The target is a putative kinase from Pseudomonadota, and the sequence modelled here may be only one domain of it. The binder is a 65-residue minibinder. Every structure and every binding outcome described here was computed from modelled complexes of the two chains, and none was measured.

Target sequence: MHLNPDHYLQTAAGRVFTADRHAAAWERLYTDLSAALLARPRRIIMVIGVQGAGKSTWTRKWAAQSNDAIYVDSTFATANRRARVIEIAKAAGVPIRAVWVKVDLETALRRNKSRAADETVPDEAVENVFRIFEPPTCGEGFCEVVILGDEVDFVQQVGITSTAAKSPIEKT

Starting binder sequence: MLKKVTVRFNGEEYDVLIDLDRGKIYHLDNGMPLPDTPENRELRRLIYEEASKDPEFREEYERRR

This is the structural model for those sequences.
Amino acid sequence: MHLNPDHYLQTAAGRVFTADRHAAAWERLYTDLSAALLARPRRIIMVIGVQGAGKSTWTRKWAAQSNDAIYVDSTFATANRRARVIEIAKAAGVPIRAVWVKVDLETALRRNKSRAADETVPDEAVENVFRIFEPPTCGEGFCEVVILGDEVDFVQQVGITSTAAKSPIEKT
Amino acid sequence: MLKKVTVRFNGEEYDVLIDLDRGKIYHLDNGMPLPDTPENRELRRLIYEEASKDPEFREEYERRR
Repeated sequence: MHLNPDHYLQTAAGRVFTADRHAAAWERLYTDLSAALLARPRRIIMVIGVQGAGKSTWTRKWAAQSNDAIYVDSTFATANRRARVIEIAKAAGVPIRAVWVKVDLETALRRNKSRAADETVPDEAVENVFRIFEPPTCGEGFCEVVILGDEVDFVQQVGITSTAAKSPIEKT
Repeated sequence: MLKKVTVRFNGEEYDVLIDLDRGKIYHLDNGMPLPDTPENRELRRLIYEEASKDPEFREEYERRR
């Protein structure tokens, strides 16, 4: 099962984003999540990341491999937005895991520009998410925080262990 | 100056960021703009009113008018 607040913003003319529709979309998502857990308890996977990170494409792929989890996919930039879903998981007695699809700003801006016209957000929205983003932590109530697709983390690991003077066989 | 504000409007809660330097308001959860349109006029008025309860914000807002 794959939930995303943007699924409630669709119209015949495409996605329509307004302040009141945004607020209502979240309340509908909370209602549908609670109802789904009441019908059949499942673990929750919260998929977190900036627009253009590839969260929805990756979530659809991962959700197809499991029917014992509910995937909730959104920007989820702040702990305040995450808290309501975490409270729903706790009330249902199910574990919740955070999956942070992390990308750098340049990559996010480039990929956002390549999205469908009604999915593309202004560049400033992408930049604002980087400005306001609060990394998810287990202290919020997640049983685990997983970081995926992190070119920065990969580059840092390679940069630590791979220098111009070293080869793979001379690892420290 | 950046200012985080929470307001209630028509039974809904709105978390926003005011960017005084740009004269813009953004949703805190996804960075999307809350633009200055007739539809948003009353909500934006309430956001600035709530933010102005902070004397530092009010002084900066008045200075930049």

In its modelled pose, the starting design laid three strands and a loop across a surface built mostly from target helices. On strand 2, Glu12 and Tyr14 of the binder rested against target Ala23, with Glu12 also near target Glu27, a like charge. Asp15 hydrogen-bonded to target Asn80, and Asp19 formed a salt bridge with target Arg131. On strand 3, binder Lys24 paired with target Glu124, Tyr26 hydrogen-bonded to the same Glu124, and His27 sat against target Phe17, Ala19 and His22. The loop after strand 3 brought Leu28 onto target Ile132, Asp29 into a salt bridge with target Arg81, and Met32 among target Phe17, Val121 and Pro122. This design was the first running best.

The first mutant carried L17V/Y26K, and its modelled interface deteriorated sharply. Binder Leu17, on strand 2, had only grazed target Arg131 and Ile132, while Tyr26 had held target Glu124 and Asn128. Neither new side chain was placed with confidence. Charge alone does not explain the loss, since Lys is opposite in charge to Glu124, and the two mutations were not separated. The starting design remained the running best.

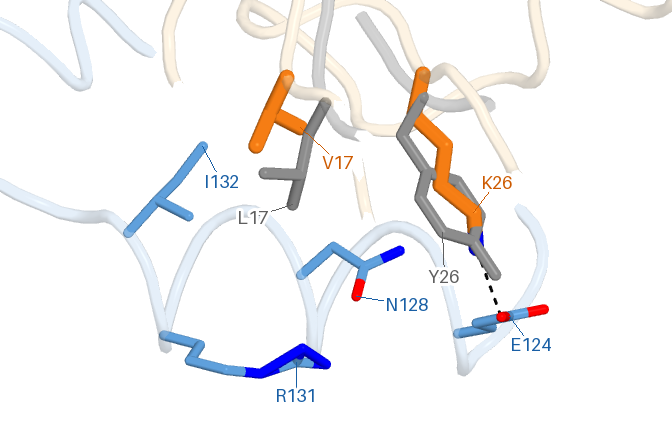
Close-up of Y26K and L17V near target Glu124, Asn128, Arg131 and Ile132, with the old side chains gray, the new ones orange and the target's residues blue. These views use one predicted model apiece and draw its polar contacts as dashes; the text goes by what most predictions agree on, which may be fewer bonds.

The next mutant, P33E, was a poorer predicted binder than the running best. Pro33 sat in the binder's loop, lightly touching target Phe17, Pro122 and Glu124; Glu33 kept no lasting contact. One possible reason is that an acidic side chain was poorly suited to a place beside the target's own Glu124. The mutation was not carried forward.

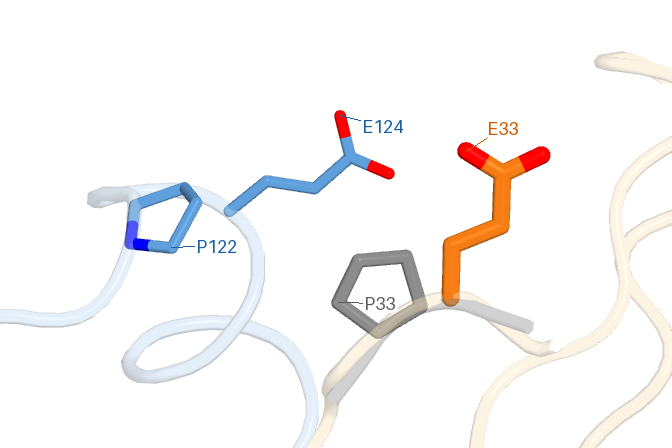
Close-up of P33E, with target Pro122 and Glu124 drawn.

D19Q followed, and it was predicted to impair binding severely. In the running best, Asp19 on strand 2 formed a salt bridge with target Arg131. Gln19 had no dependable position in the model. Gln is similar in size to Asp but carries no charge, so the loss of that ionic pairing probably mattered. Asp19 stayed.

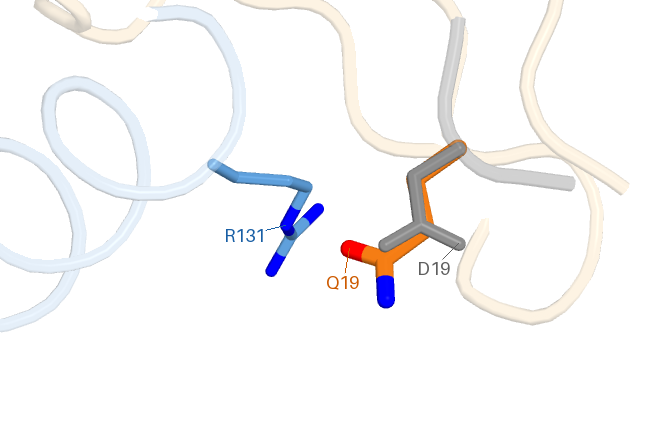
Close-up of D19Q, the variant laid onto the earlier design's pose, with target Arg131 drawn.

The mutant L17I/M32V was expected to be a much weaker binder. Ile17 lost the light touch that Leu17 had on target Arg131 and Ile132. In the loop, Val32 kept target Val121 but gave up Phe17 and Pro122, perhaps because Val is shorter than Met. Binder Tyr26, itself unchanged, also lost its hydrogen bond to target Glu124. The model does not show which mutation did the damage, and the running best stood.

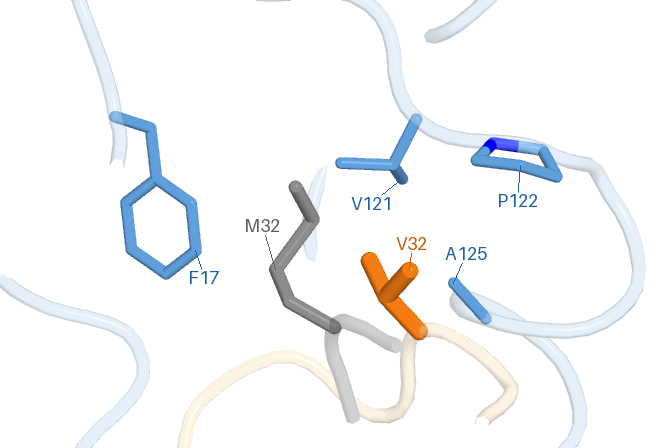
Close-up of M32V, with target Phe17, Val121, Pro122 and Ala125 drawn.

With V16A, the modelled interface again deteriorated by a wide margin. Val16 lay on strand 2 but had no steady contact with the target, and Ala16 could not be placed confidently. The contacts therefore offer no explanation for so large a loss. Val16 was retained.

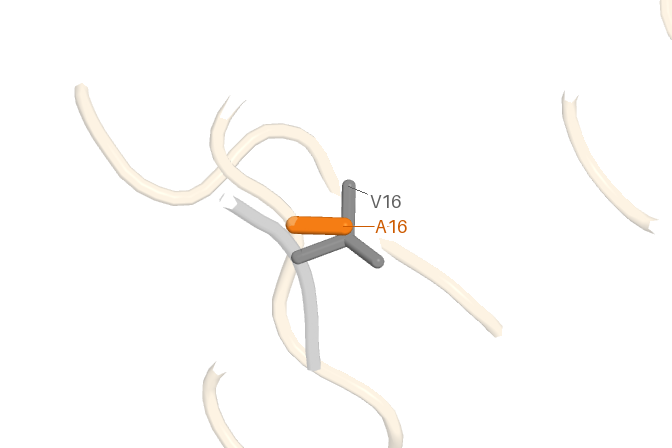
Close-up of V16A, with no target residue close enough to be drawn.

The mutant L17Q was a better predicted binder and became the running best. Leu17 had brushed target Arg131 and Ile132, whereas Gln17 brushed only Ile132. As a single mutation it accounts for the whole change, but the contacts, if anything slightly fewer, do not say why it helped.

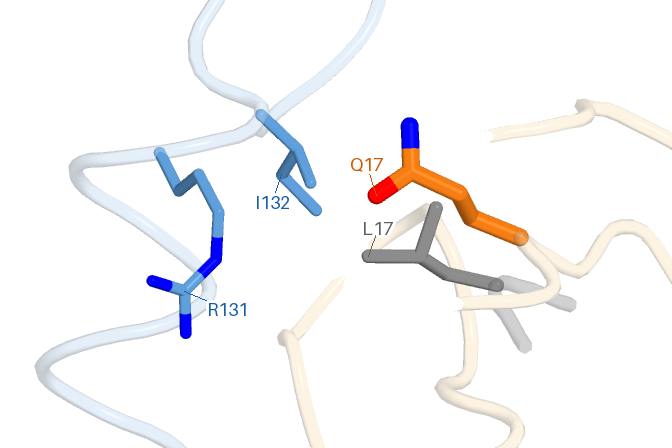
Close-up of L17Q, with target Arg131 and Ile132 drawn.

Three mutations came together in E12L/L46A/S52N, and the modelled interface improved. On strand 2, Glu12 had touched target Ala23 while lying near the like-charged Glu27; Leu12 instead rested against target Asp20, Ala23 and Ala24. A nonpolar side chain probably suited the two alanines better than an acidic one. Positions 46 and 52, on the binder's helix 1, had no steady target contact before or after. Binder Tyr14 gained contact with target Asp20, while Asp29 lost a backbone-to-backbone hydrogen bond with target Ala77. The gain cannot be assigned to Leu12 alone, and all three mutations were carried forward.

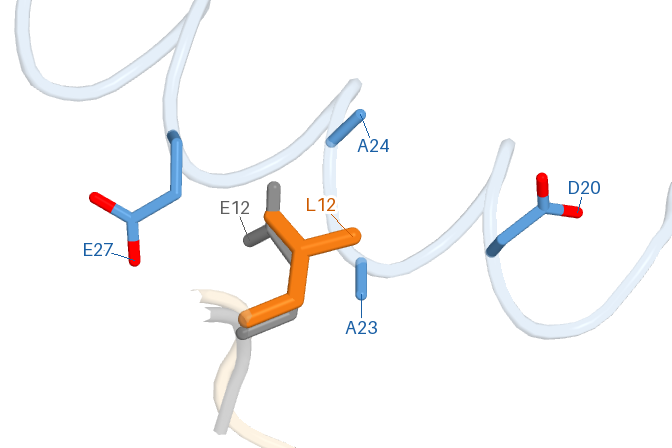
Close-up of E12L, with target Asp20, Ala23, Ala24 and Glu27 drawn.

Against this new running best, L28N/G31V was predicted to impair binding severely. Both residues were in the loop, where Leu28 covered target Ile132 and the backbone of Gly31 hydrogen-bonded to target Asn128. After the change, neither residue was positioned reliably. Polar Asn was probably a poor partner for nonpolar Ile132, but the share owed to G31V is unknown. The running best was unchanged.

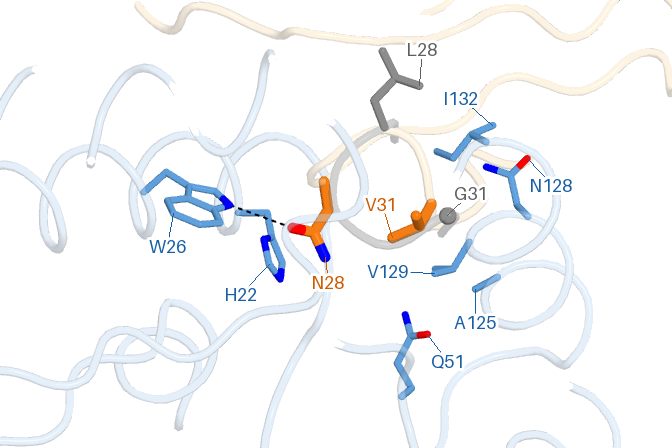
Close-up of G31V and L28N, with target His22, Trp26, Gln51, Ala125, Asn128, Val129 and Ile132 drawn.

The mutant D19W/D29A was expected to bind far more weakly. By this stage binder Asp19 had no steady partner, and Trp19 settled against target Arg131. Asp29, in the loop, had formed a salt bridge with target Arg81 and hydrogen bonds to target His22 and Trp26. Ala29 still touched Trp26 and Arg81, and its backbone hydrogen-bonded to target Thr75, but the salt bridge was gone. Losing the negative charge opposite Arg81 may have been costly, though the mutations were not tested apart. Neither was kept.

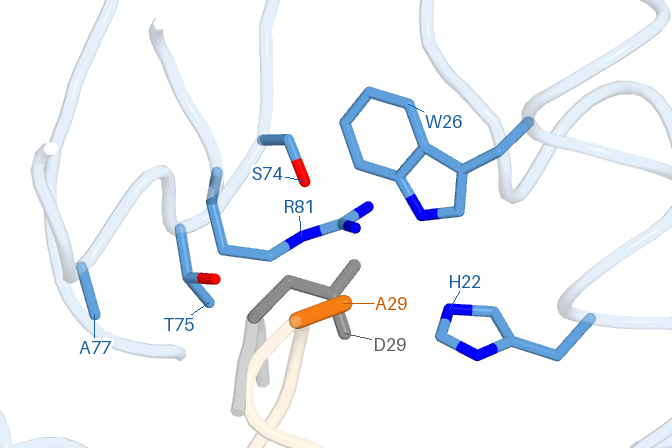
Close-up of D29A, with target His22, Trp26, Ser74, Thr75, Ala77 and Arg81 drawn.

P33E was then tried in the current running best, and here the mutant was a stronger predicted binder. Neither Pro33 nor Glu33 had a steady target contact in this setting. Elsewhere, binder Lys4 came to rest on target Ile132, Asp15 formed a salt bridge with target Arg81, and the backbone of Asp29 hydrogen-bonded to target Thr75. Against that, Lys24 lost its salt bridge with target Glu124 and His27 its contact with target His22. The same mutation had been unfavorable in the starting design, so its effect depended on the surrounding sequence; the contacts do not show how. Glu33 was carried forward.

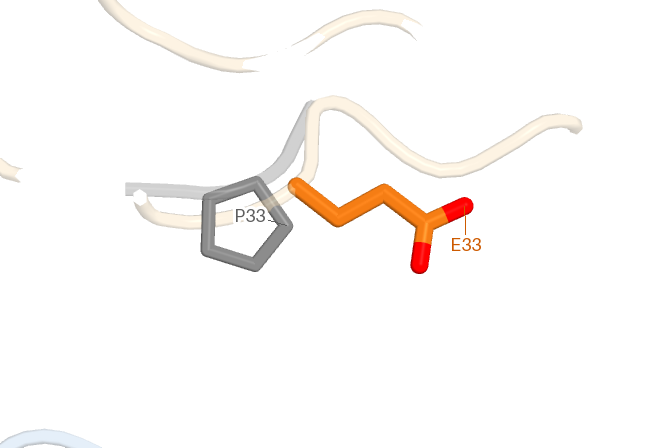
Close-up of P33E, with no target residue close enough to be drawn.

Y26F/H27Y, on strand 3, made a poorer predicted binder. Phe26 still lay against target Glu124 and Asn128 but, lacking the hydroxyl of Tyr, lost the hydrogen bond to Glu124. Tyr27 kept His27's contacts with target Phe17 and Ala19, and added His22 and a hydrogen bond to the backbone of Ala19. Those additions did not rescue the mutant, and the contacts do not settle which mutation was at fault. Tyr26 and His27 remained.

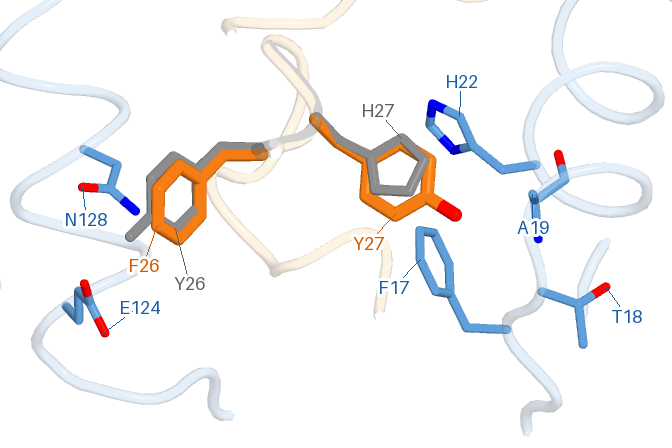
Close-up of H27Y and Y26F, with target Phe17, Thr18, Ala19, His22, Glu124 and Asn128 drawn.

V16A was also repeated in the newer running best, where predicted binding was essentially unchanged. Neither Val16 nor Ala16 reached the target steadily, and the only loss was binder Leu28's contact with target Thr78. The mutation had been very damaging in the starting design, so this position too depended on its background. With no gain, Val16 stayed.

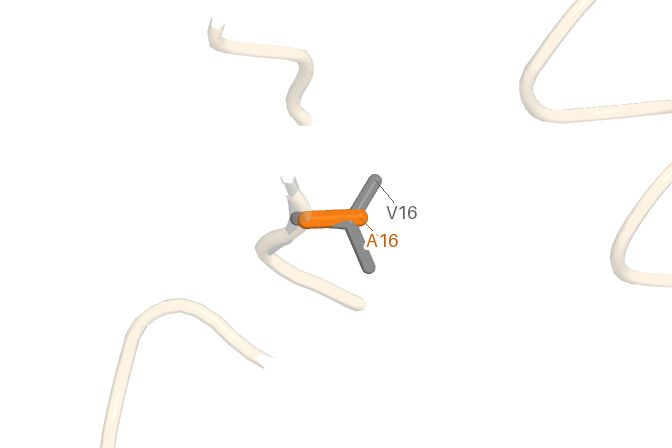
Close-up of V16A, with no target residue close enough to be drawn.

The mutant L2A/Q17L was predicted to improve binding. On strand 1, Leu2 had grazed target Arg131, and Ala2 did not reach the target. On strand 2, the return to Leu17 gave firmer contact with target Ile132. Binder Asp19 regained its salt bridge with target Arg131, and Arg22 hydrogen-bonded to target Asn128 while lying near the like-charged Arg131. The restored pairing of opposite charges may have helped, but the two mutations cannot be credited separately. Both entered the running best.

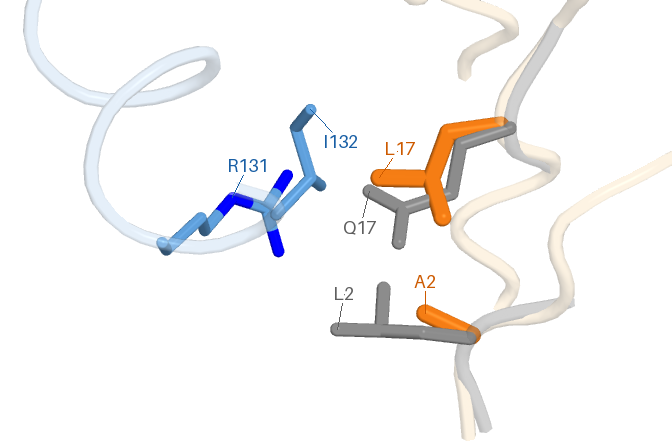
Close-up of Q17L and L2A, with target Arg131 and Ile132 drawn.

For D15I/H27F/E33L, the modelled interface deteriorated sharply. Asp15 had hydrogen-bonded to target Asn80 and paired with target Arg81; Ile15 touched both but could make neither polar contact. Phe27 kept target Phe17 and Ala19 and added His22, and Leu33 found no steady partner. Binder Lys4 also lost its contacts with target Ile132, and Thr6 its hydrogen bond to Asn80. The missing negative charge at position 15 is a plausible cause, though not an isolated one. The running best held.

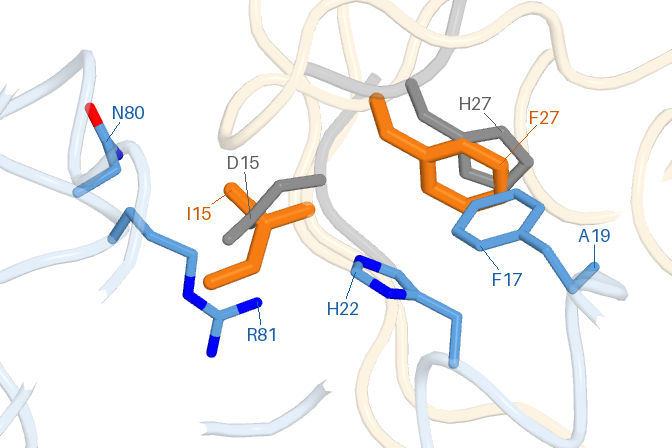
Close-up of H27F and D15I, with target Phe17, Ala19, His22, Asn80 and Arg81 drawn.

Y26T left predicted binding about level with the running best. Thr26 merely skimmed target Asn128, giving up Tyr26's hydrogen bond to target Glu124. Meanwhile, binder Lys24 formed a salt bridge with Glu124, Leu12 reached target Asp20, and Asp19 lost its pairing with target Arg131. The new salt bridge may have offset some of the losses. Tyr26 was kept.

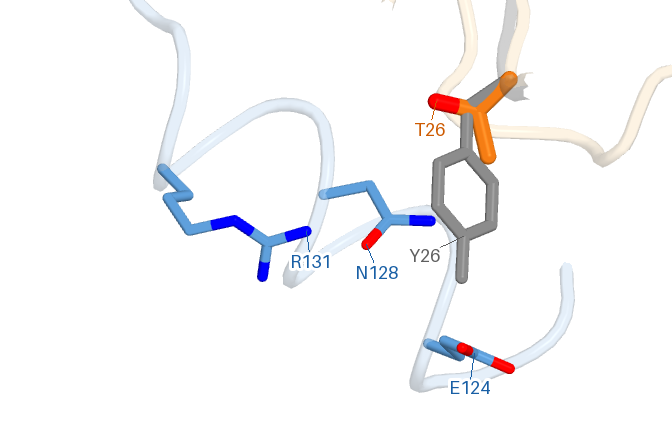
Close-up of Y26T, with target Glu124, Asn128 and Arg131 drawn.

The mutant L34P was expected to be a weaker binder. Leu34, in the loop, had made slight contact with target Ala19, and Pro34 made none. Binder Leu12 gained target Asp20 and Asp29 gained Trp26, while Tyr26 no longer lay against Glu124. These small shifts do not clearly account for the result. Leu34 stayed.

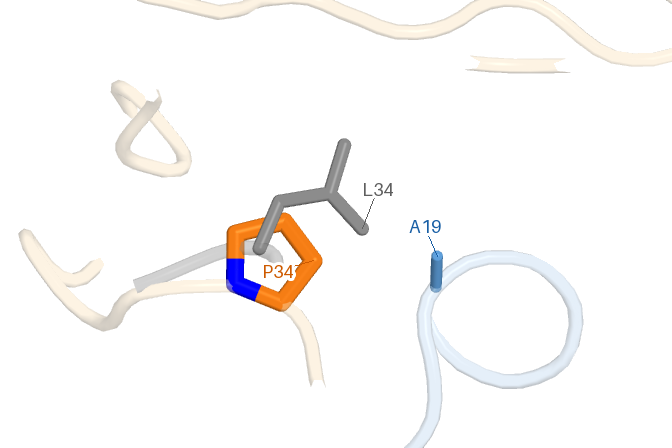
Close-up of L34P, with target Ala19 drawn.

D29R/G31F, both in the loop, was predicted to impair binding severely. Asp29 had paired with target Arg81 and hydrogen-bonded to target His22 and Trp26, while the backbone of Gly31 had hydrogen-bonded to target Asn128. Neither replacement was modelled with a trustworthy position. Arg29 would have set a positive charge near Arg81, a likely source of repulsion, but G31F may have contributed as well. Neither mutation was adopted.

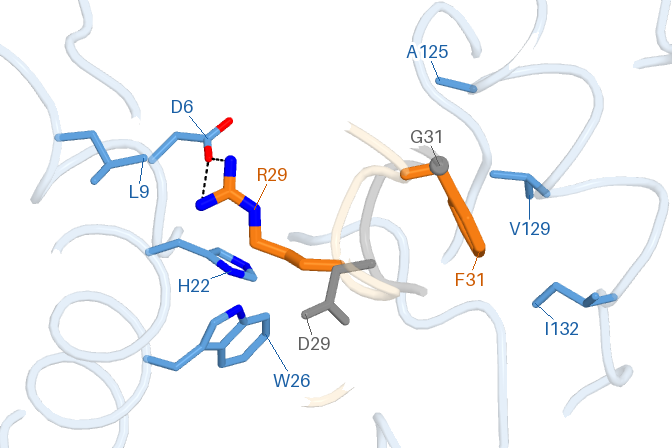
Close-up of D29R and G31F, with target Asp6, Leu9, His22, Trp26, Ala125, Val129 and Ile132 drawn.

K4V/Y14R gave a poorer predicted binder. On strand 1, Lys4 had paired with target Glu134, rested on target Ile132 and hydrogen-bonded to that residue's backbone; Val4 kept none of this. On strand 2, Arg14 gained a salt bridge with target Asp20 and held Ala23, but lost Ala19. Uncharged Val could not pair with Glu134, which may explain part of the decline. The running best was not replaced.

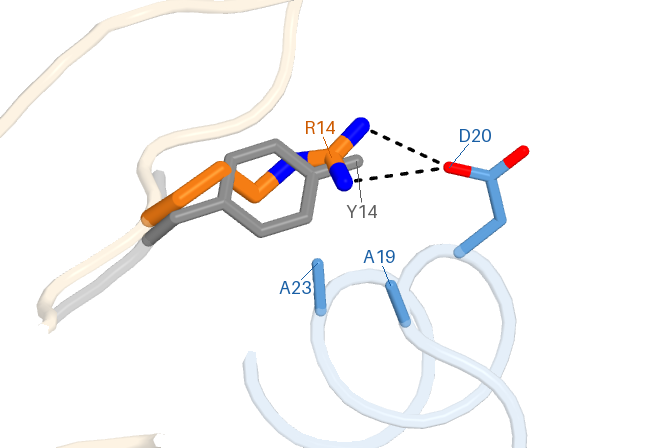
Close-up of Y14R, with target Ala19, Asp20 and Ala23 drawn.

The overall best was therefore the mutant that brought in L2A/Q17L, on top of E12L/L46A/S52N and P33E. It differed from the starting design at positions 2, 12, 33, 46 and 52, with Leu17 back in place, and was predicted to bind far more strongly than that design.

Final binder sequence: MAKKVTVRFNGLEYDVLIDLDRGKIYHLDNGMELPDTPENRELRRAIYEEANKDPEFREEYERRR

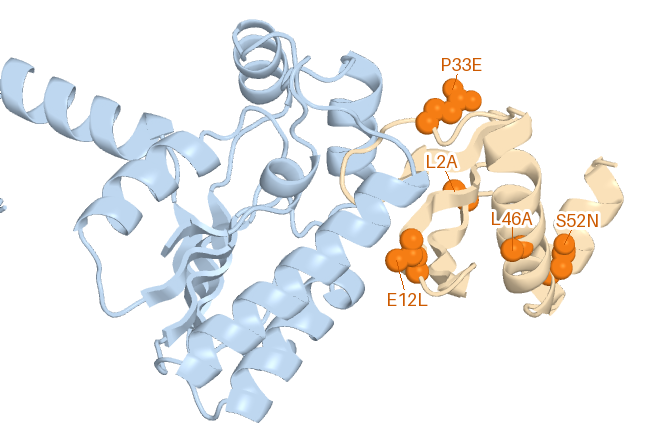
The whole final complex, with the target pale blue, the binder pale orange and the side chains that differ from the start shown as orange spheres.

Taken together, the predictions favored a binder that matched this target's charges around a few nonpolar contacts. Acidic side chains were favored at 19, facing target Arg131, and at 15 and 29, facing target Arg81. Only the loss at 19 was also seen with a single mutation, and Y26T kept its predicted binding even without the Asp19 pairing. Lys4 suited target Glu134 and Ile132, though it was replaced only alongside Tyr14, which lay against Ala19, Asp20 and Ala23.

Nonpolar side chains appeared to suit position 12, beside target Ala23 and Ala24, position 28, over Ile132, and position 32, near Val121 and Pro122, but each was tested only in company. Gly31 was best left alone on present evidence, since both mutants that replaced it fared very badly. L34P was unfavorable by itself. Position 26 tolerated Thr, so its hydrogen bond to Glu124 did not seem essential, and His27 had no replacement that clearly helped.

The predictions advise against removing the acidic groups that face the target's arginines, placing a positive charge near Arg81, or putting a polar side chain over Ile132. They also advise retesting positions 16, 17 and 33 whenever the background changes, because their effects shifted with the rest of the sequence.